# Mutations in a nanobody directed at a Pseudomonas Rid family hydrolase

Target, a Rid family hydrolase from Pseudomonas: MSIGKCLSHIVVNKGTAYLTGQAPVDRDQGICGRARQVLALIGELLRSADTCEANINFAQLWLKHVVRDFLAMNSVWEEWISHESLPARATVEANLAADSILVDIALQAAID

Starting nanobody, numbered sequentially rather than by an antibody scheme: EVQLVESGGGLVQAGGSLRLSCVASGIDISKYAMAWYRQPPGNERDWVATILKSRTNYADSVKGRFTVSRDNAKNTLYLQMNSLEPEDTATYYCWDYYHDIWGQGTLVTVSS

Predicted starting complex, target first:
């Protein structure tokens, strides 16, 4: 699935799904509501590639306000992720693609 | 229903101390990220501090002077404010990250 002329939602190569960065649709919520939306979108994309949260290898998290939002965002992540197989993860602060974005998550997962 | 009620605001001279309370009902604050924000007269709400379980983060402007804590038995969040400055004058709000619920606010005025 492609987005315009320059990227795809998912790229599958040699048994690995690479997901484009996901940002929330409803941007009027606080960081926890935004994180839930992003993770729900990611879950849907993983299923469409015949994989799941337990197969995530690496996740890149970007936060607009890391000092403010990390603890709350991380609590949503911990609730969502498979504790049977925890992924590698990096969380960093960044100015994101639009001023209204507080969290963006990209990741890759193995396909069984 | 989640409700948050702040108290403890008032007039204090610069260099003084004040402790704010936020009594919560309908939520167990020991499980969820909570925050203090403040709104100076004529300005936007600014983040002050976040607490989740035993972990805390602070805005740079208050670090070392303010301490967020909680009493789980009373379901109450506290903000201890020391070495107050006129720039700390604001209405202080507690906030529930999980439900996106604000309290009514309590006014703190710091005179020089």
């Amino acid at each position: 699935m492609s987005i315009g002329k320059c990227l795809s939602h998912i790229v599958v190569n040699k048994g690995t799904a690479y997901l484009t960065g996901q940002a929330p649709v409803d941007r009027d919520q606080g960081i926890c509501g935004r994180a839930r939306q992003v993770l729900a979108l990611i879950g849907e994309l993983l299923r469409s590639a015949d994989t799941c949260e337990a197969n995530i290898n690496f996740a890149q998290l970007w936060l607009k306000h890391v000092v403010r939002d990390f603890l709350a965002m991380n609590s949503v992540w911990e609730e969502w992720i498979s504790h049977e197989s925890l992924p590698a993860r990096a969380t960093v602060e960044a100015n994101l693609a639009a001023d209204s974005i507080l969290v963006d998550i990209a990741l890759q997962a193995a396909i069984d | 229903e989640v409700q948050l009620v702040e108290s403890g605001g008032g007039l204090v001279q610069a260099g003084g101390s004040l402790r704010l309370s936020c009594v919560a009902s309908g939520i167990d604050i020991s499980k969820y990220a909570m925050a203090w924000y403040r709104q100076p007269p004529g300005n936007e709400r600014d983040w002050v501090a976040t607490i989740l379980k035993s972990r805390t983060n602070y805005a740079d402007s208050v670090k070392g002077r303010f301490t967020v804590s909680r009493d789980n038995a009373k379901n109450t969040l506290y903000l201890q404010m020391n070495s107050l400055e006129p720039e700390d004058t604001a209405t202080y709000y507690c906030w529930d990250y999980y439900h996106d619920i604000w309290g009514q606010g309590t006014l703190v005025t710091v005179s020089s």

All structures and binding outcomes described here were predicted computationally, and none was measured in an assay.

## Design 1: A33D

On evaluation, A33D seemed to hurt predicted binding severely relative to the starting nanobody, the initial reference. A33 in CDR1 had rested against target A72, whereas the mutant could not be placed reliably on the target. This small nonpolar contact probably could not accommodate a charged group.

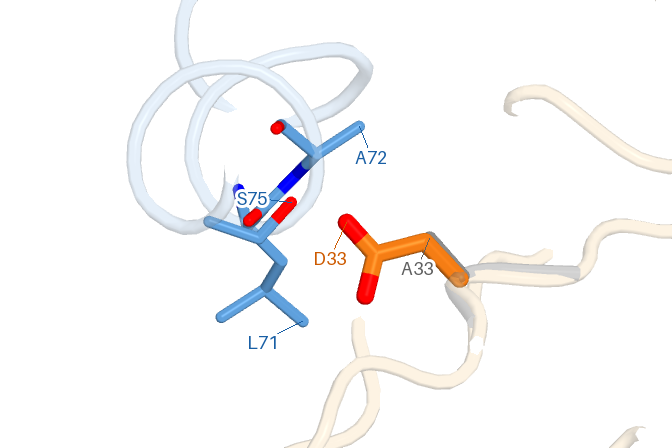
A33D overlaid on the reference pose, with the old side chain gray, the new one orange and target L71, A72 and S75 blue. Throughout, dashed lines are the polar contacts of just the one model drawn; a bond that most other predictions lack is treated as absent in the text.

## Design 2: N57K

The predicted affinity with N57K trailed far behind that of the reference. N57 in CDR2 had lain against target V67 and hydrogen-bonded to its backbone. With lysine, no dependable binding mode emerged, perhaps because the long, charged side chain could not reproduce that close fit.

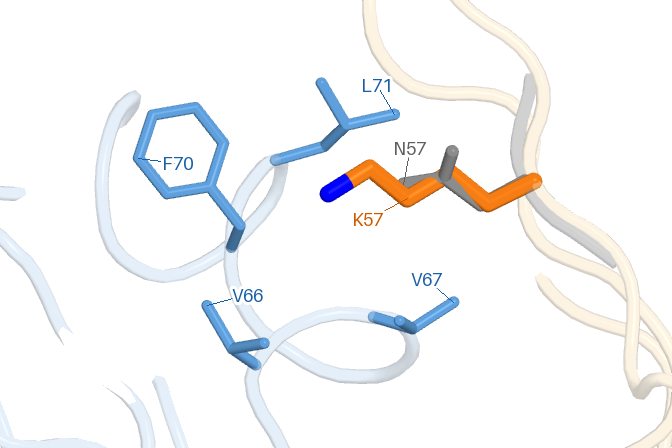
N57K overlaid on the reference pose beside target V66, V67, F70 and L71.

## Design 3: D100N

D100N yielded a much looser binder in the model. D100 in CDR3 had formed a hydrogen bond to the backbone of target G30, and the mutant's orientation was uncertain. Because asparagine is nearly the same size as aspartate, the result suggested that the carboxylate mattered.

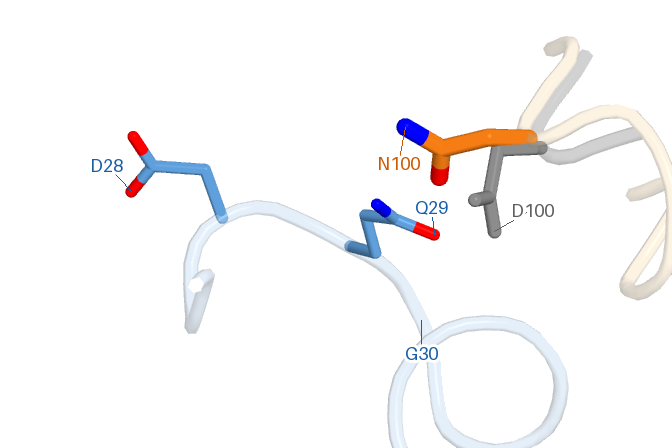
D100N near target D28, Q29 and G30.

## Design 4: T50R

The computed verdict on T50R was a large loss. T50 in CDR2 had hydrogen-bonded to the backbone of target R68, but arginine gave no credible complex. A position so near the target's main chain probably lacked room for it.

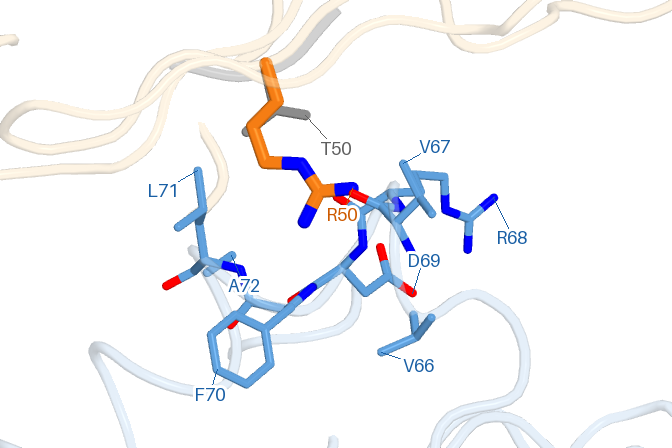
T50R overlaid on the reference pose along target residues V66 to A72.

## Design 5: L52W

With L52W, affinity was predicted to increase, and this design became the reference. L52 in CDR2 had touched target L71, whereas tryptophan reached N74, S75 and E78, its broad ring plausibly covering more of the helix. Binder K53 also gained a salt bridge to target E78, and binder Y97 a contact with target C32.

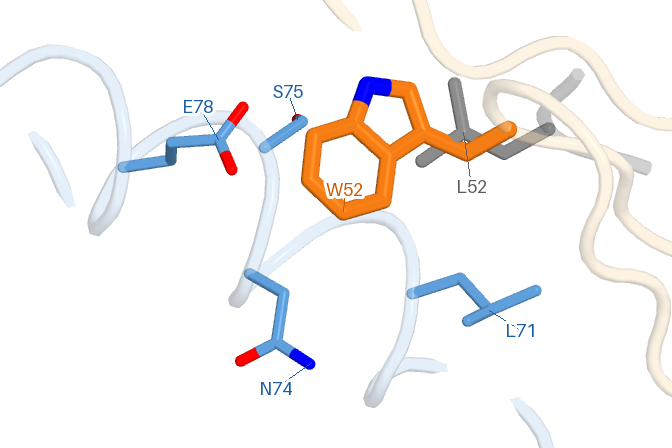
L52W with target L71, N74, S75 and E78.

## Design 6: Y98I

When modeled, Y98I appeared to leave binding unaffected, and it was not kept. Y98 in CDR3 had engaged target R36 through packing and a hydrogen bond from its own backbone. Isoleucine touched target C32 and R36 without that bond, and binder Y97 lost its hydrogen bond to target R68. The added nonpolar contact may have offset these losses.

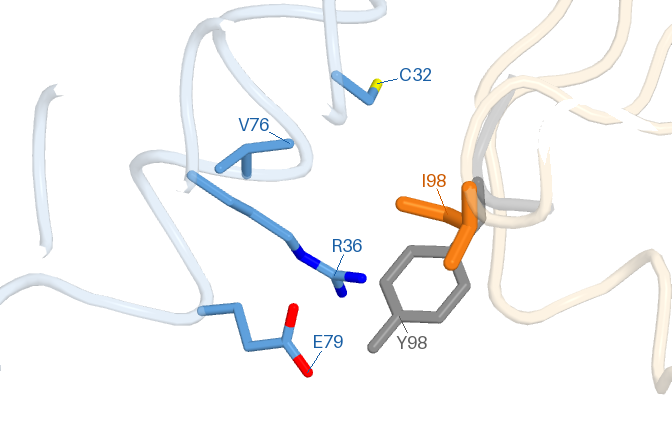
Y98I with target C32, R36, V76 and E79.

## Design 7: Y97W

Y97W seemed neutral for predicted binding, so the reference stood. Y97 in CDR3 had contacted target I31, C32 and A72 and hydrogen-bonded to the R68 backbone. Tryptophan retained only I31 and A72, suggesting that the tyrosine's hydrogen bond was dispensable and that a larger ring offered no net benefit.

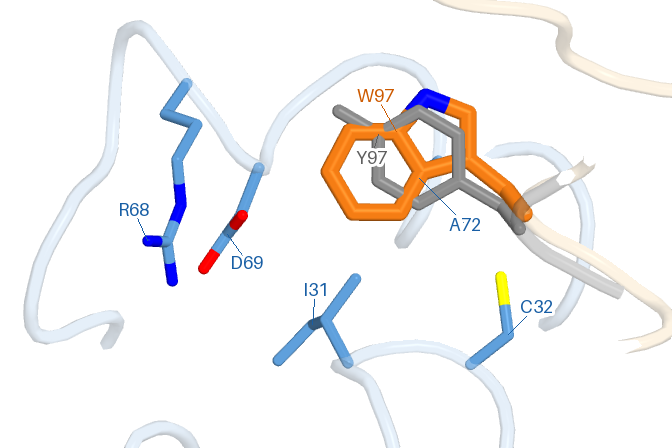
Y97W among target I31, C32, R68, D69 and A72.

## Design 8: D100K

The computed affinity with D100K fell far below that of the reference. Replacing the aspartate that had bonded to the target G30 backbone left no trustworthy pose. Lysine reverses the charge and its side chain cannot accept a hydrogen bond, either of which could have been responsible.

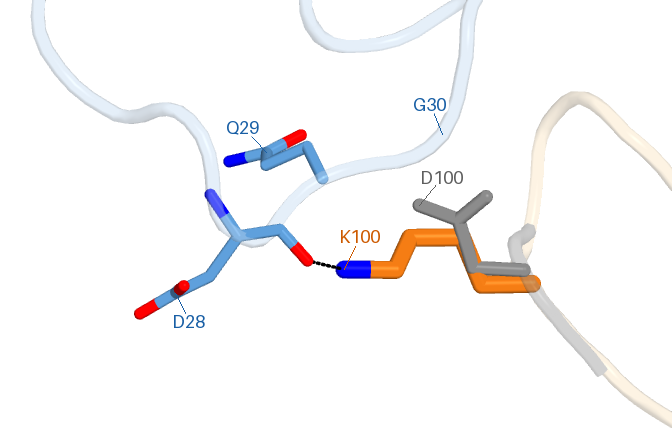
D100K near target D28, Q29 and G30.

## Design 9: W52N

Applied to the reference, W52N yielded a far weaker predicted binder. Tryptophan had covered target N74, S75 and E78, and the asparagine variant could not be positioned with confidence. A small amide presumably could not replace the ring's surface, even against polar residues.

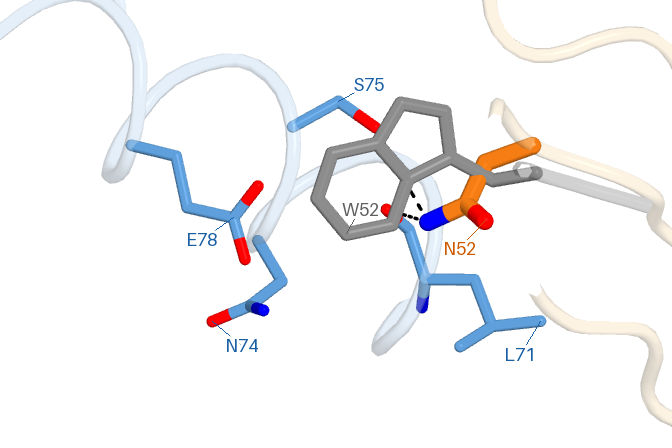
W52N with target L71, N74, S75 and E78.

## Design 10: D100T

For D100T, the prediction was a heavy loss. Aspartate had bonded to the backbone of target G30, while threonine left the complex poorly defined. As with asparagine, a neutral polar group seemed an inadequate substitute for the acid.

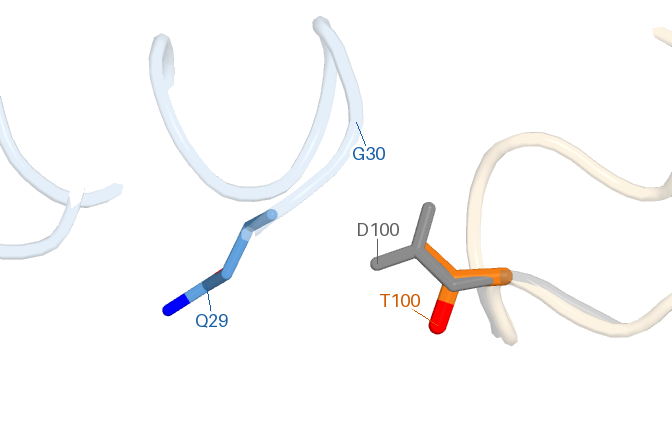
D100T overlaid on the reference pose beside target Q29 and G30.

## Design 11: D100E

With D100E, affinity was expected to stay about level, and aspartate was retained. Glutamate preserved the bond to the target G30 backbone, added one to the G33 backbone and touched Q29, while binder Y97 lost its bond to target R68. Tolerance of glutamate, unlike asparagine, lysine or threonine, pointed to a preference for negative charge.

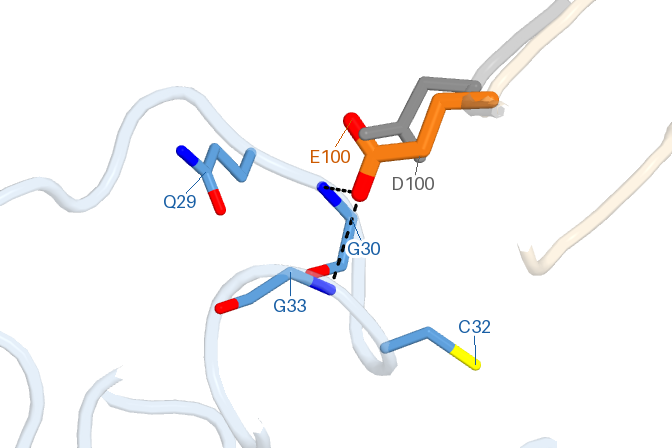
D100E with target Q29, G30, C32 and G33.

## Design 12: Y98W

In the model, Y98W appeared to enhance binding, and it joined L52W in the reference. Tryptophan maintained the backbone hydrogen bond and packing with target R36 and extended to V76 and E79. The larger ring probably helped by bridging two helical segments of the target.

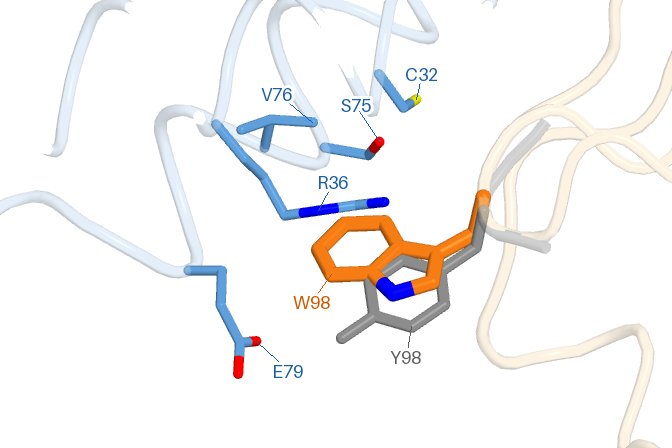
Y98W with target C32, R36, S75, V76 and E79.

## Design 13: W98R

W98R seemed to hurt predicted binding and was not adopted. Arginine formed a salt bridge with target E79, but gave up the V76 contact and the hydrogen bond to R36, and placed its positive charge beside that target arginine. Binder Y97 also lost its bond to target R68. Repulsion and reduced packing likely outweighed the new ion pair.

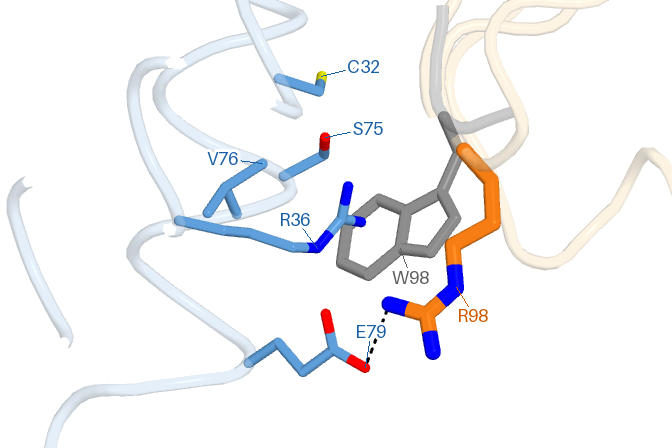
W98R with target C32, R36, S75, V76 and E79.

## Design 14: N57P

The modeled affinity with N57P trailed that of the reference. N57 by now leaned on target L71 while still bonding to the V67 backbone; proline, which cannot donate a hydrogen bond, kept only the L71 contact. Binder W98 gained target S75, but binder T50, W52 and W98 lost packing against target L71, E78 and R36, respectively. Both the missing bond and this wider shift may have contributed.

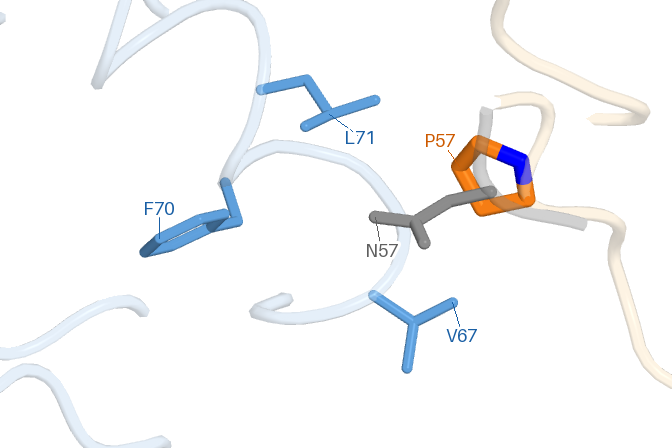
N57P beside target V67, F70 and L71.

## Design 15: Y97T

Y97T yielded a tighter predicted binder and was carried into the reference. Threonine still touched target A72 but relinquished I31 and the bond to the R68 backbone. Binder W95 gained contact with target G30, while binder W98 lost packing against target R36 and binder D100 lost its bond to G30. These changes, mostly losses, did not readily explain the gain, although the smaller residue may have let CDR3 settle differently.

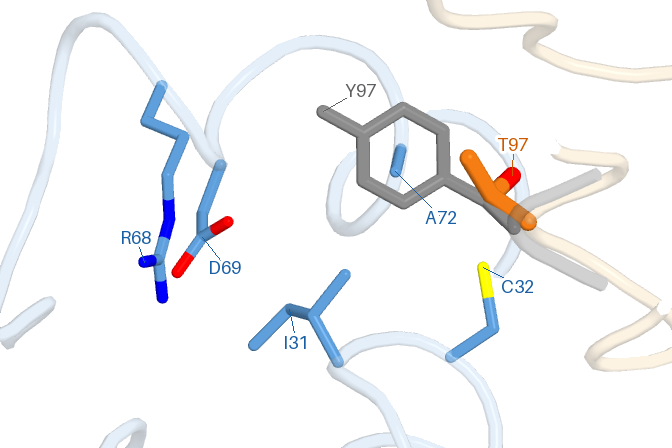
Y97T among target I31, C32, R68, D69 and A72.

## Design 16: I29L

The computed verdict on I29L was neutral, leaving the reference unchanged. Neither residue at this CDR1 position made persistent contact with the target, consistent with a conservative exchange outside the interface.

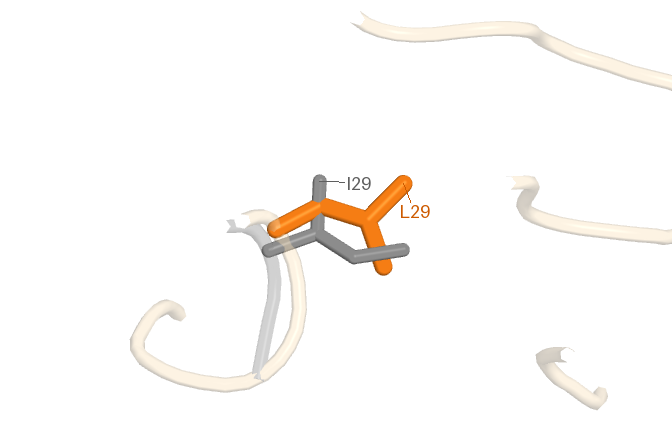
I29L, with no target residue close enough to be drawn.

## Design 17: W52N

With W52N, now in a background containing T97 and W98, affinity was predicted to decrease. Tryptophan had spanned target L71, N74, S75 and E78, whereas asparagine reached only L71, and binder K53 lost its salt bridge to E78. The penalty was milder than in design 9, possibly because the altered CDR3 helped hold the complex in place.

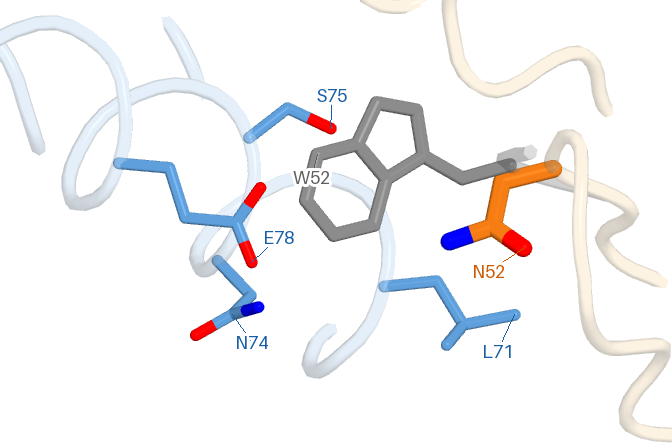
W52N beside target L71, N74, S75 and E78.

## Design 18: S54D

When modeled, S54D appeared to have little effect on binding and was not retained. Neither serine nor aspartate at this CDR2 position engaged the target consistently, so the added charge probably remained in solvent.

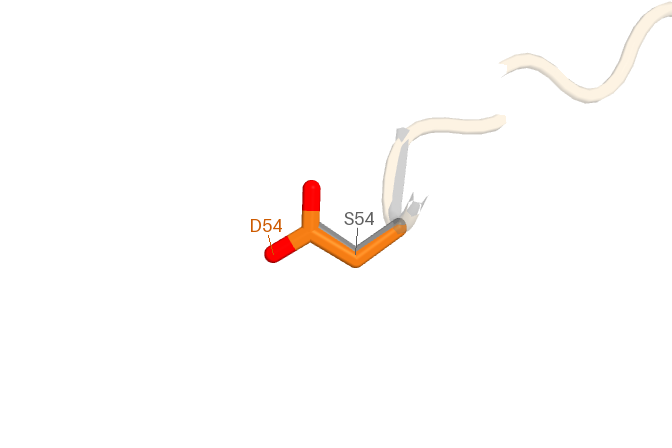
S54D, with no target residue near enough to appear.

## Design 19: K53Q

K53Q seemed neutral in the prediction, and lysine was kept. The salt bridge from this CDR2 residue to target E78 became a hydrogen bond, suggesting that an uncharged polar partner served about as well.

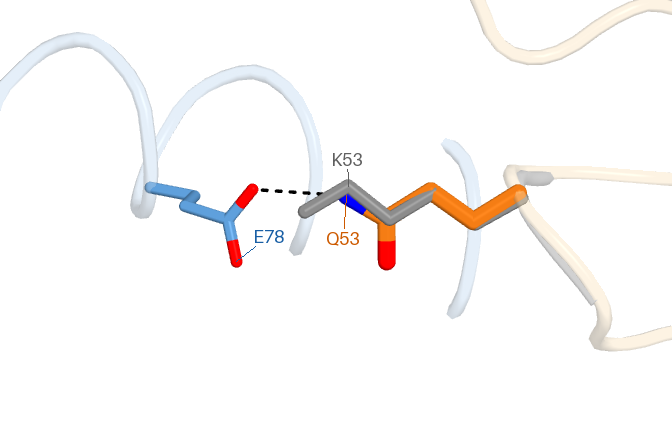
K53Q beside target E78.

## The final design: L52W, Y97T and Y98W

Design 15 was the best overall. It was predicted to bind far better than the starting nanobody, and its interface was modeled with confidence.

Final sequence: EVQLVESGGGLVQAGGSLRLSCVASGIDISKYAMAWYRQPPGNERDWVATIWKSRTNYADSVKGRFTVSRDNAKNTLYLQMNSLEPEDTATYYCWDTWHDIWGQGTLVTVSS

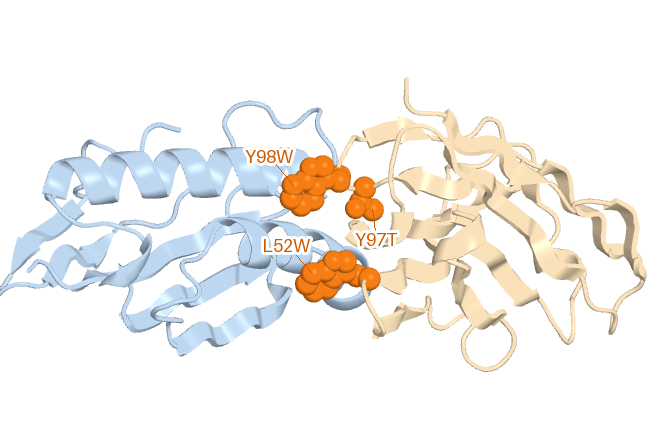
The final complex, with the target pale blue, the binder pale orange and the side chains changed by L52W, Y97T and Y98W as orange spheres.

## What the predictions favored

The predictions favored broad aromatic side chains at binder positions 52 and 98, laid against the target's helical surface. W52 covered target L71, N74, S75 and E78, while W98 covered S75, V76 and E79 and bonded to R36 through its own backbone. Bulk was not rewarded everywhere: at binder position 97, facing target A72, threonine was preferred to tyrosine, and tryptophan brought no gain.

Compact residues were favored at binder A33, against target A72, at T50, against L71, and at N57, which bonded to the V67 backbone, although few alternatives were tried. Binder position 53 accepted lysine or glutamine as a partner for target E78. Position 100 preferred an acid near target G30, but was varied only before Y97T, after which its hydrogen bond was absent. Binder W47 on target V67 and R68, R55 on L71, and W95 on G30 completed the interface and were never mutated.

The predictions argued against aspartate at binder position 33, long cationic side chains at 50 or 57, proline at 57, and neutral or basic replacements at 100. They also disfavored shrinking W52 to asparagine and placing arginine at 98, next to the positive charge of target R36.